Side-chain edits in a minibinder against a Bet v I domain protein

The target was a Bet v I/Major latex protein domain-containing protein from Dothideomycetes.

Target sequence: MPFPVLFAIDGSHRHEIMLVESTDSLKALNAKISSLAADSPNCQEFMSKYKKKGGAQHITEMKVRWSTAGREAKTWPATTTVTQDNLEAVLKMVEISGIGRDVLEVKLEAGEEEGKE

Starting binder sequence: SIDPANFELPDLSPGERRALAREIYRVLAAMGIPRKDFVLAPDDPRQWKALGAVVAKWRRENQ

This is the structural model for those sequences.
């Protein structure tokens, strides 16, 4: 069953919301976020910077930022890097925690200009 | 008020959309998400479907 998740682009206070399933692949999740970010007014401030650089944007890193509500900071990390191997577990934890608590943070980088020297 | 579980219904009038938008912002604020940190996209069905799930869950858990 799909559930709502917030995400933010790294460095932005604005959030966007999406529906996910805990079994989404990392590839599918990245594509969903990229598609929403391209169209979302919640992402435009940061996306316009990338558009001015003239490149497509790619997610290069995804983290979950764990809420501190009800959690001991000494036993909970502030963030966990999301990988294909831990994605399902992370999404299930976010589902249990509920909206407005744990948030996905994504880092975008400009284009395919890698390899220019 | 409009039932948030029905956000995906395509036939909302402009007045119904405004009332729903006020409800969404009120619920998000109660969850600690200030209005300045979230902009509604009224023509995006992906956002509105997700928001419907948020509001429905919040109402069940906080009534």
């Amino acid at each position: 069953m799909p559930f709502p998740v917030l995400f933010a682009i790294d460095g932005s206070h604005r959030h966007e919301i999406m529906l996910v399933e805990s079994t989404d692949s990392l590839k599918a999740l990245n594509a969903k976020i990229s598609s929403l970010a391209a169209d979302s007014p919640n992402c435009q401030e940061f996306m316009s910077k990338y558009k001015k650089k003239g490149g497509a944007q790619h997610i290069t890193e995804m983290k979950v930022r764990w809420s501190t509500a009800g959690r001991e900071a000494k036993t909970w990390p502030a963030t966990t890097t999301v990988t294909q191997d831990n994605l399902e577990a992370v999404l299930k934890m976010v589902e249990i925690s509920g909206i407005g608590r744990d948030v996905l943070e994504v880092k975008l980088e400009a284009g395919e200009e890698e390899g220019k020297e | 008020s409009i039932d948030p579980a029905n956000f995906e219904l395509p036939d909302l009038s402009p007045g119904e959309r405004r009332a729903l938008a006020r409800e969404i912002y009120r619920v998000l604020a109660a969850m600690g998400i200030p209005r300045k940190d979230f902009v509604l996209a009224p023509d995006d069905p992906r956002q509105w479907k997700a928001l419907g799930a948020v509001v429905a869950k919040w109402r069940r858990e906080n009534q």

All structures and all effects on binding described here were computed from models of the complex, and none was measured.

Mutant 1. The edit was Met31 to Leu, in the binder's first helix, where methionine rested against Ile99 of the target. In this mutant, the predicted bond with the target was stronger than in the starting design, and it became the parent, the design on which further edits were made. Leucine touched the same Ile99. Its branched, less flexible side chain may have supplied that nonpolar contact with less loss of freedom.

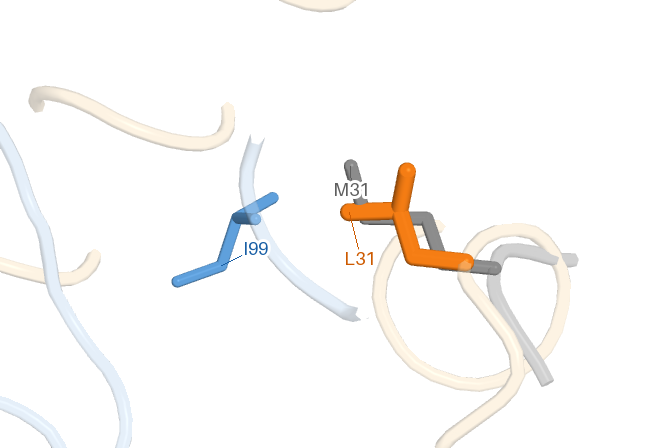
Met31 to Leu beside target Ile99, with the old side chain in gray, the new one in orange and the target in blue. Only one of the repeated predictions is pictured each time, with dashes for its possible hydrogen bonds; the description keeps to bonds found in a majority of the models.

Mutant 2. Here Lys57 to His was examined, at a site in the binder's second helix that had no consistent contact with the target. Predicted binding was essentially unaffected, and the parent was kept. Histidine reached target Ile99, while binder Asp44 came near the similarly charged target Glu16. A small gain in packing may have been offset by repulsion.

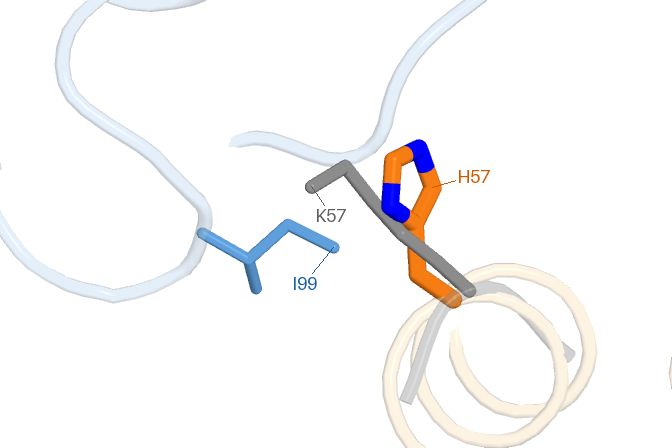
Lys57 to His, shown with target Ile99.

Mutant 3. Gln47 to Leu replaced a second-helix residue that formed a hydrogen bond with target Glu16. The edit likely made the design a far looser binder than the parent, and it was set aside. The mutant could not be placed reliably on the target. Leucine is close to glutamine in size but lacks its amide, which suggested that the polar interaction mattered.

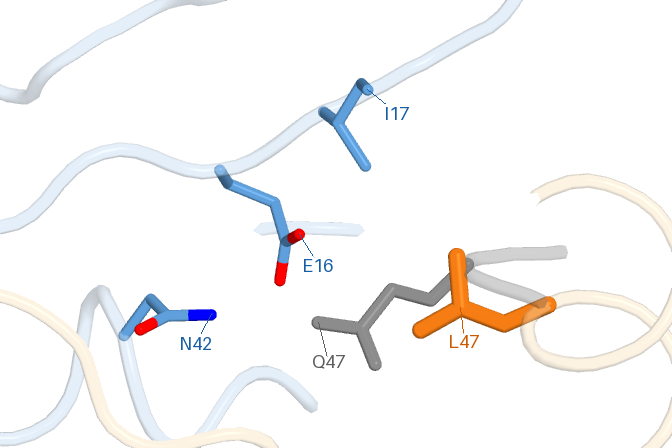
Gln47 to Leu, overlaid on the parent's pose, with target Glu16, Ile17 and Asn42.

Mutant 4. Ala50 to Phe enlarged a second-helix residue that lay against target Ile17, Met18 and Leu19. The edit was expected to weaken the complex greatly and was not kept. No dependable binding arrangement emerged. Although these neighbors are hydrophobic, alanine already reached all of them, and there was probably no room for an aromatic ring.

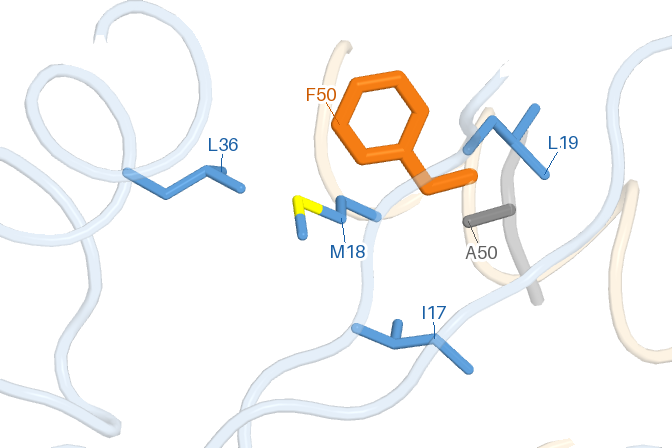
Ala50 to Phe among target Ile17, Met18, Leu19 and Leu36.

Mutant 5. Lys36 to Glu reversed a charge in the binder's loop, at a residue joined to target Arg14 by a backbone hydrogen bond. In this mutant, the modelled association was about as strong as in the parent, which stayed in place. Glutamate kept the hydrogen bond. An interaction made through the main chain presumably depended little on the side chain's charge.

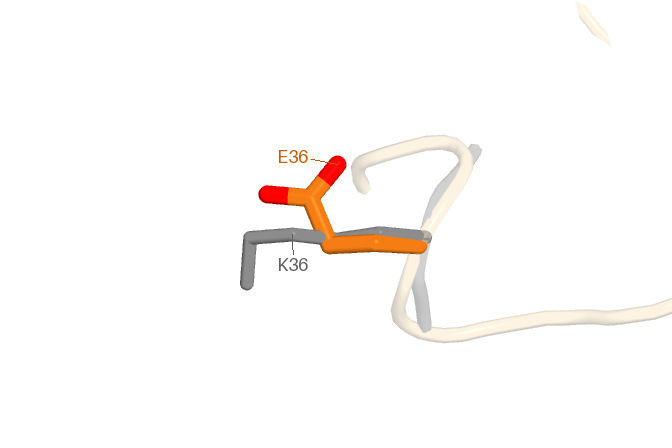
Lys36 to Glu, with no target residue near enough to be drawn.

Mutant 6. Val54 to Leu was examined in the second helix, where the parent's valine touched target Pro4 and Ile99. Predicted binding was enhanced, and this mutant became the parent. Leucine lay against target Pro4 and Ile17. Elsewhere, binder Leu31 exchanged target Ile99 for Gly100 and Arg101, and binder Ile33 gained target His15. The longer nonpolar side chain seemed to improve the fit across this whole patch.

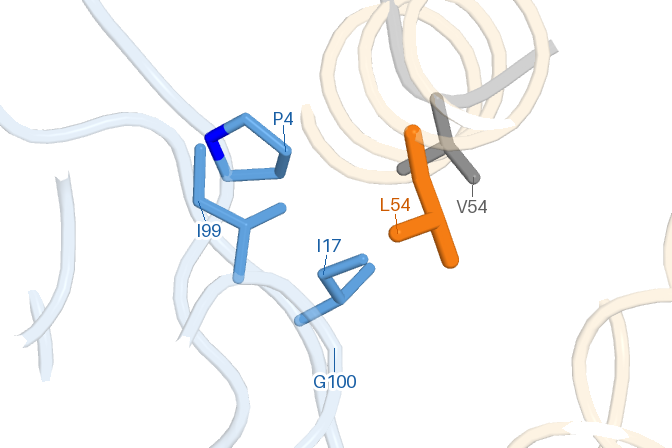
Val54 to Leu, shown with target Pro4, Ile17, Ile99 and Gly100.

Mutant 7. Ala50 to Leu put a branched side chain where the binder's alanine met target Ile17, Met18 and Leu19. It likely made the binder looser than the parent and was dropped. Leucine kept those neighbors, but binder Phe38 lost target Ile17. Binder Arg46 left target Ser35 and Asp39 for a salt bridge with Glu16 and a hydrogen bond to the Ile17 backbone. As with phenylalanine, extra bulk probably disturbed a close fit.

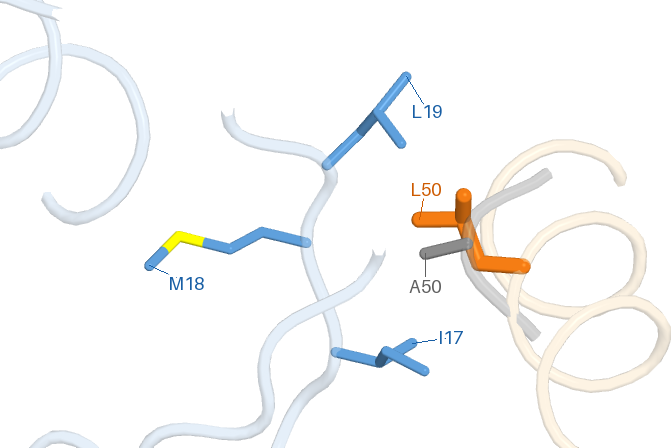
Ala50 to Leu beside target Ile17, Met18 and Leu19.

Mutant 8. Gln47 to Trp placed a large ring at the binder position that hydrogen-bonded to target Glu16. This was expected to weaken the complex severely, so the parent was retained. The prediction gave no trustworthy placement from which to read new contacts. Taken with the leucine result, it suggested that hydrophobic surface could not substitute for glutamine's slender, polar side chain.

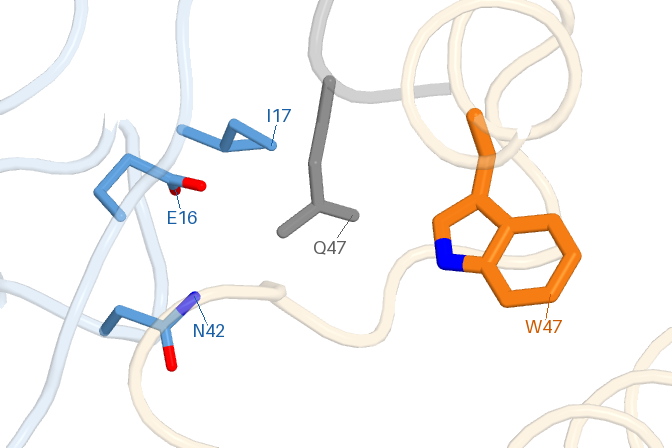
Gln47 to Trp, superimposed on the parent's pose, with target Glu16, Ile17 and Asn42.

Mutant 9. Ile33 to Glu introduced a charge into the binder's loop, where isoleucine touched target Leu6 and His15. In this mutant, the predicted bond with the target was far weaker than in the parent, and the edit was discarded. How the binder would sit was left uncertain. A carboxylate pressed against leucine would probably shed water with little compensation, while also giving up isoleucine's nonpolar packing.

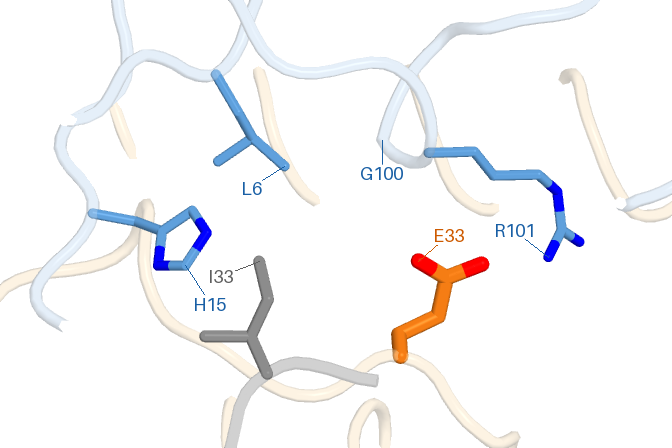
Ile33 to Glu, overlaid on the parent's pose, with target Leu6, His15, Gly100 and Arg101.

Mutant 10. Here Lys57 to His was examined in the parent carrying Leu54, whose lysine now touched target Ile99. Computed binding was enhanced, and the edit was carried forward. Histidine held the Ile99 contact, while binder Ala41 lost target Pro41 and binder Arg46 lost its salt bridge to target Asp39. These contacts did not explain the gain. Since the same edit had been neutral in mutant 2, Leu54 may have created a setting better suited to the ring.

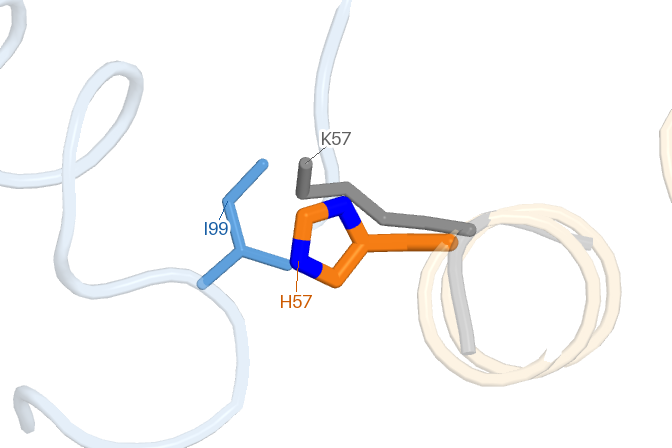
Lys57 to His next to target Ile99.

Mutant 11. Leu31 to Met restored the original first-helix residue at a site where leucine lay against target Gly100 and Arg101. It likely made the binder much looser than the parent, and leucine stayed. Methionine touched only Gly100. Binder Ile33 lost target His15 and binder Lys49 lost target Leu19, although binder Ala41 regained target Pro41. Leucine's shape apparently helped to seat the binder well beyond its own neighborhood.

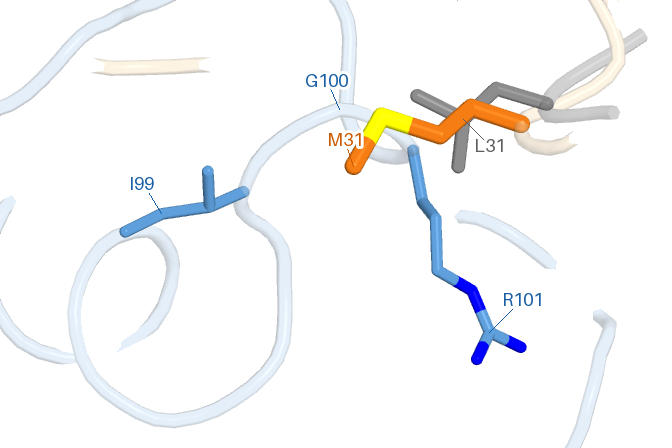
Leu31 to Met, shown with target Ile99, Gly100 and Arg101.

Mutant 12. Phe38 to Glu replaced a ring in the binder's loop that lay along target His15, Glu16 and Ile17. The edit was expected to weaken the complex greatly and was rejected. No reliable bound geometry was obtained. Loss of the broad aromatic surface was a likely cause, perhaps compounded by placing a negative charge near target Glu16.

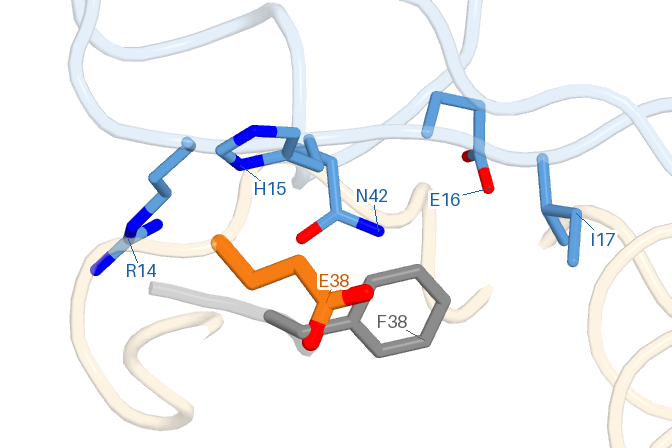
Phe38 to Glu, superimposed on the parent's pose, with target Arg14, His15, Glu16, Ile17 and Asn42.

Mutant 13. Leu31 to Arg put a positive charge where the binder's first helix met target Gly100 and Arg101. In this mutant, the modelled association was weaker than in the parent, which was kept. Arginine retained both neighbors, and binder Ala41 touched target Pro41, but the new charge sat close to that of Arg101. Repulsion probably contributed, along with the loss of leucine's compact shape.

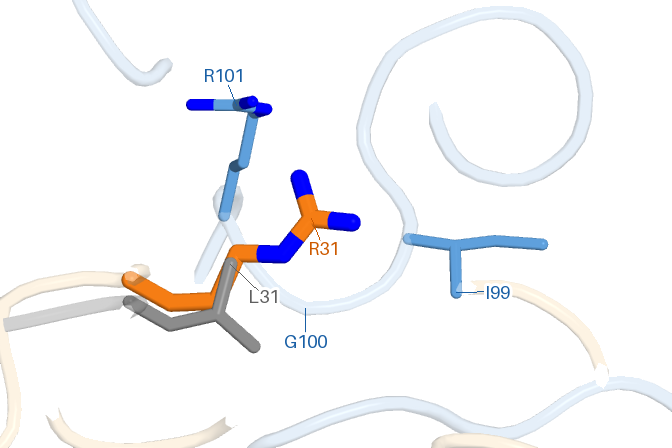
Leu31 to Arg beside target Ile99, Gly100 and Arg101.

Mutant 14. Ala53 to His was examined at a second-helix position that touched target Pro4. Predicted binding was little affected, and alanine was retained. Histidine reached target Leu19 as well as Pro4, while binder Asp44 approached the negative charge of target Glu16. This site seemed to have more room than binder position 50, though the added contact brought no net benefit.

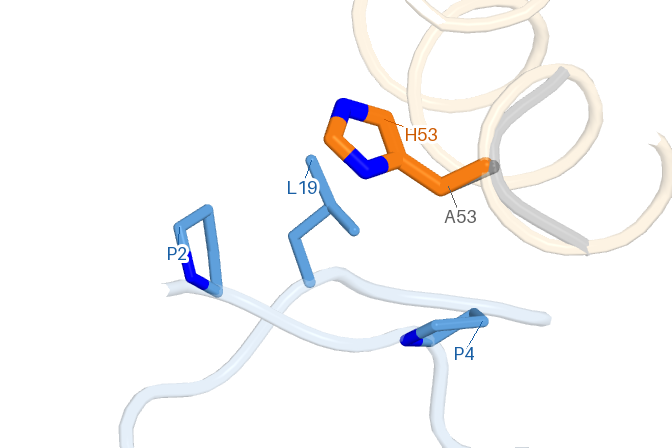
Ala53 to His, shown with target Pro2, Pro4 and Leu19.

Mutant 15. Phe38 to Ser put a small polar residue in place of the loop ring that covered target His15, Glu16 and Ile17. It likely made the design a far looser binder than the parent and was not adopted. Serine only grazed target Arg14, His15 and Asn42, and binder Val39 lost target Pro41. Because an uncharged replacement also fared badly, the ring's packing appeared to be the main requirement.

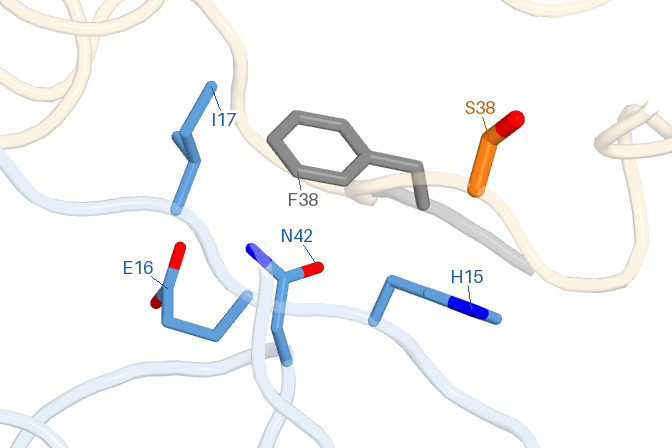
Phe38 to Ser among target His15, Glu16, Ile17 and Asn42.

Mutant 16. Glu61 to Gln removed a charge near the end of the second helix, where glutamate made only glancing contact with target Arg101. The edit was expected to leave the complex about as stable as before, and the parent stood. Glutamine had no persistent partner, while binder Ala41 regained target Pro41. The opposite charges had probably been too loosely paired to contribute much.

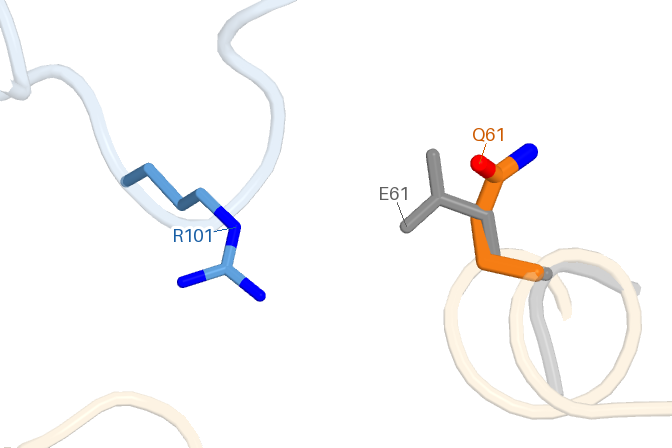
Glu61 to Gln, shown with target Arg101.

Mutant 17. Lys36 to Glu was made in the current parent, whose loop lysine still had its backbone hydrogen bond to target Arg14. In this mutant, predicted binding was about as strong as in the parent, and the edit was not taken up. Glutamate merely brushed Arg14, and binder Ala41 met target Pro41. In neither parent did it form a salt bridge with the arginine, which suggested a peripheral side chain.

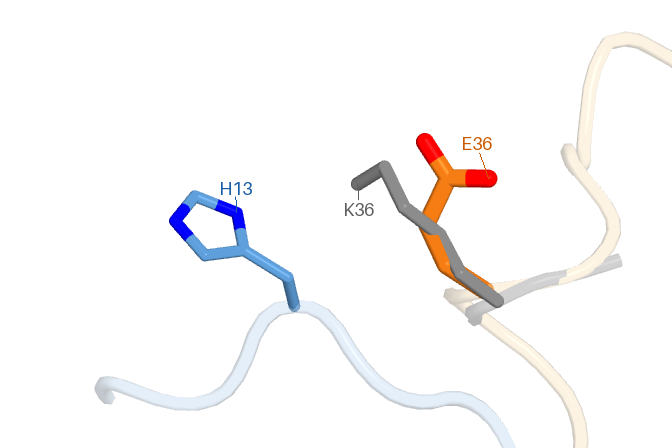
Lys36 to Glu, shown with target His13.

Mutant 18. Here Asp37 to Pro was examined, at a loop residue that touched target His13 and shared a main-chain hydrogen bond with target His15. Computed binding was greatly diminished, and aspartate was kept. Proline lost both interactions and made a backbone hydrogen bond to target Arg14. Binder Leu31, Ile33 and Lys49 lost target Arg101, His15 and Leu19, respectively, although binder Ala41 and Arg46 recovered target Pro41 and Asp39. Proline has no amide hydrogen and restricts the backbone, so it probably disrupted the pairing of the chains.

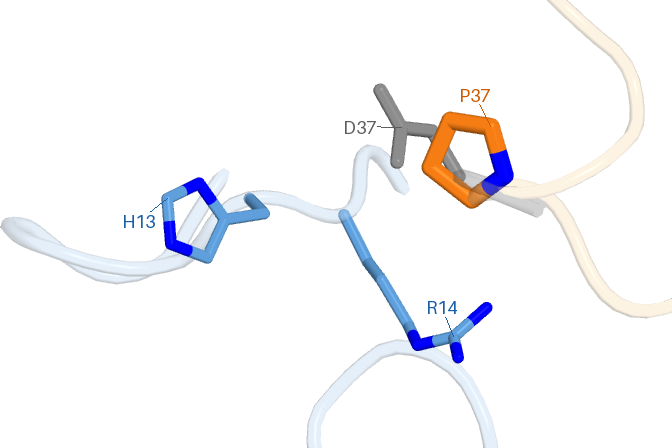
Asp37 to Pro beside target His13 and Arg14.

Mutant 19. Asp37 to Thr put a neutral, branched residue at the same loop site, where aspartate met target His13 and the backbone of His15. It likely made the binder looser than the parent and was set aside. Threonine preserved the backbone bond but lost His13, and binder Ile33 lost target His15. Binder Ala41 and Arg46 again recovered target Pro41 and Asp39. The milder penalty than with proline suggested that both the backbone bond and the aspartate side chain contributed.

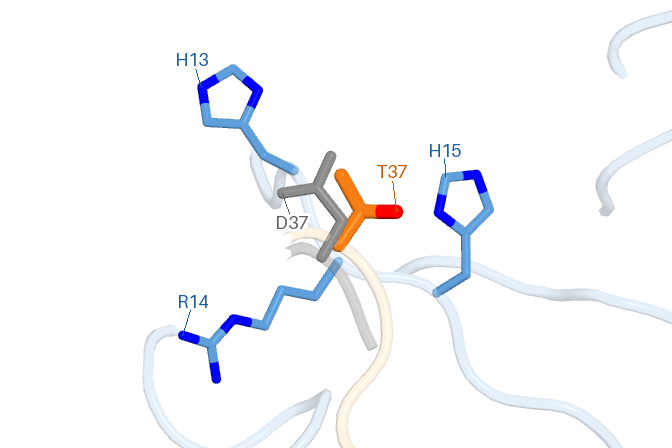
Asp37 to Thr, shown with target His13, Arg14 and His15.

The best design overall was mutant 10, which combined Met31 to Leu, Val54 to Leu and Lys57 to His. It was predicted to bind far better than the starting design, and its interface was modelled with confidence.

Final binder sequence: SIDPANFELPDLSPGERRALAREIYRVLAALGIPRKDFVLAPDDPRQWKALGALVAHWRRENQ

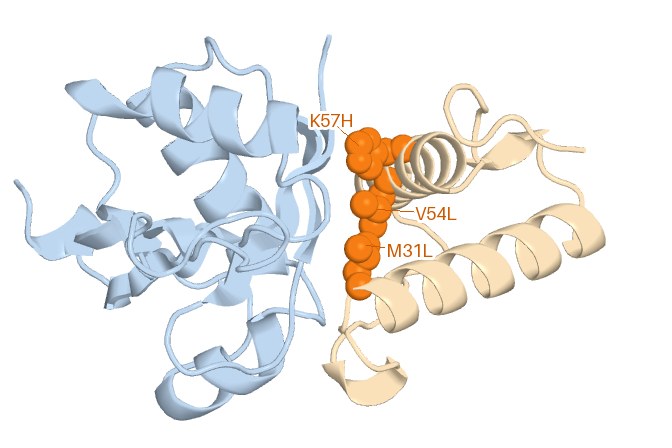
The whole final complex, with the target in pale blue, the binder in pale orange and the side chains that differ from the start as orange spheres.

The predictions favored a binder that fitted closely along the target segment from His13 to Leu19. In the binder's loop, this meant a nonpolar Ile33 against target Leu6 and His15, an Asp37 whose backbone paired with target His15, and an aromatic Phe38 across target His15 to Ile17. In the second helix, it meant a polar Gln47 for target Glu16 and a small Ala50 against target Ile17 to Leu19. The predicted gains came from adjoining sites: Leu31 against target Gly100 and Arg101, Leu54 against target Pro4 and Ile17, and, once Leu54 was present, His57 against target Ile99.

The predictions disfavored bulk at binder position 50, hydrophobic replacements at 47, a negative charge at 33, loss of the ring at 38, proline or threonine at 37, and methionine or arginine at 31. Binder positions 36, 53 and 61 tolerated the edits tried, with no clear change in expected binding.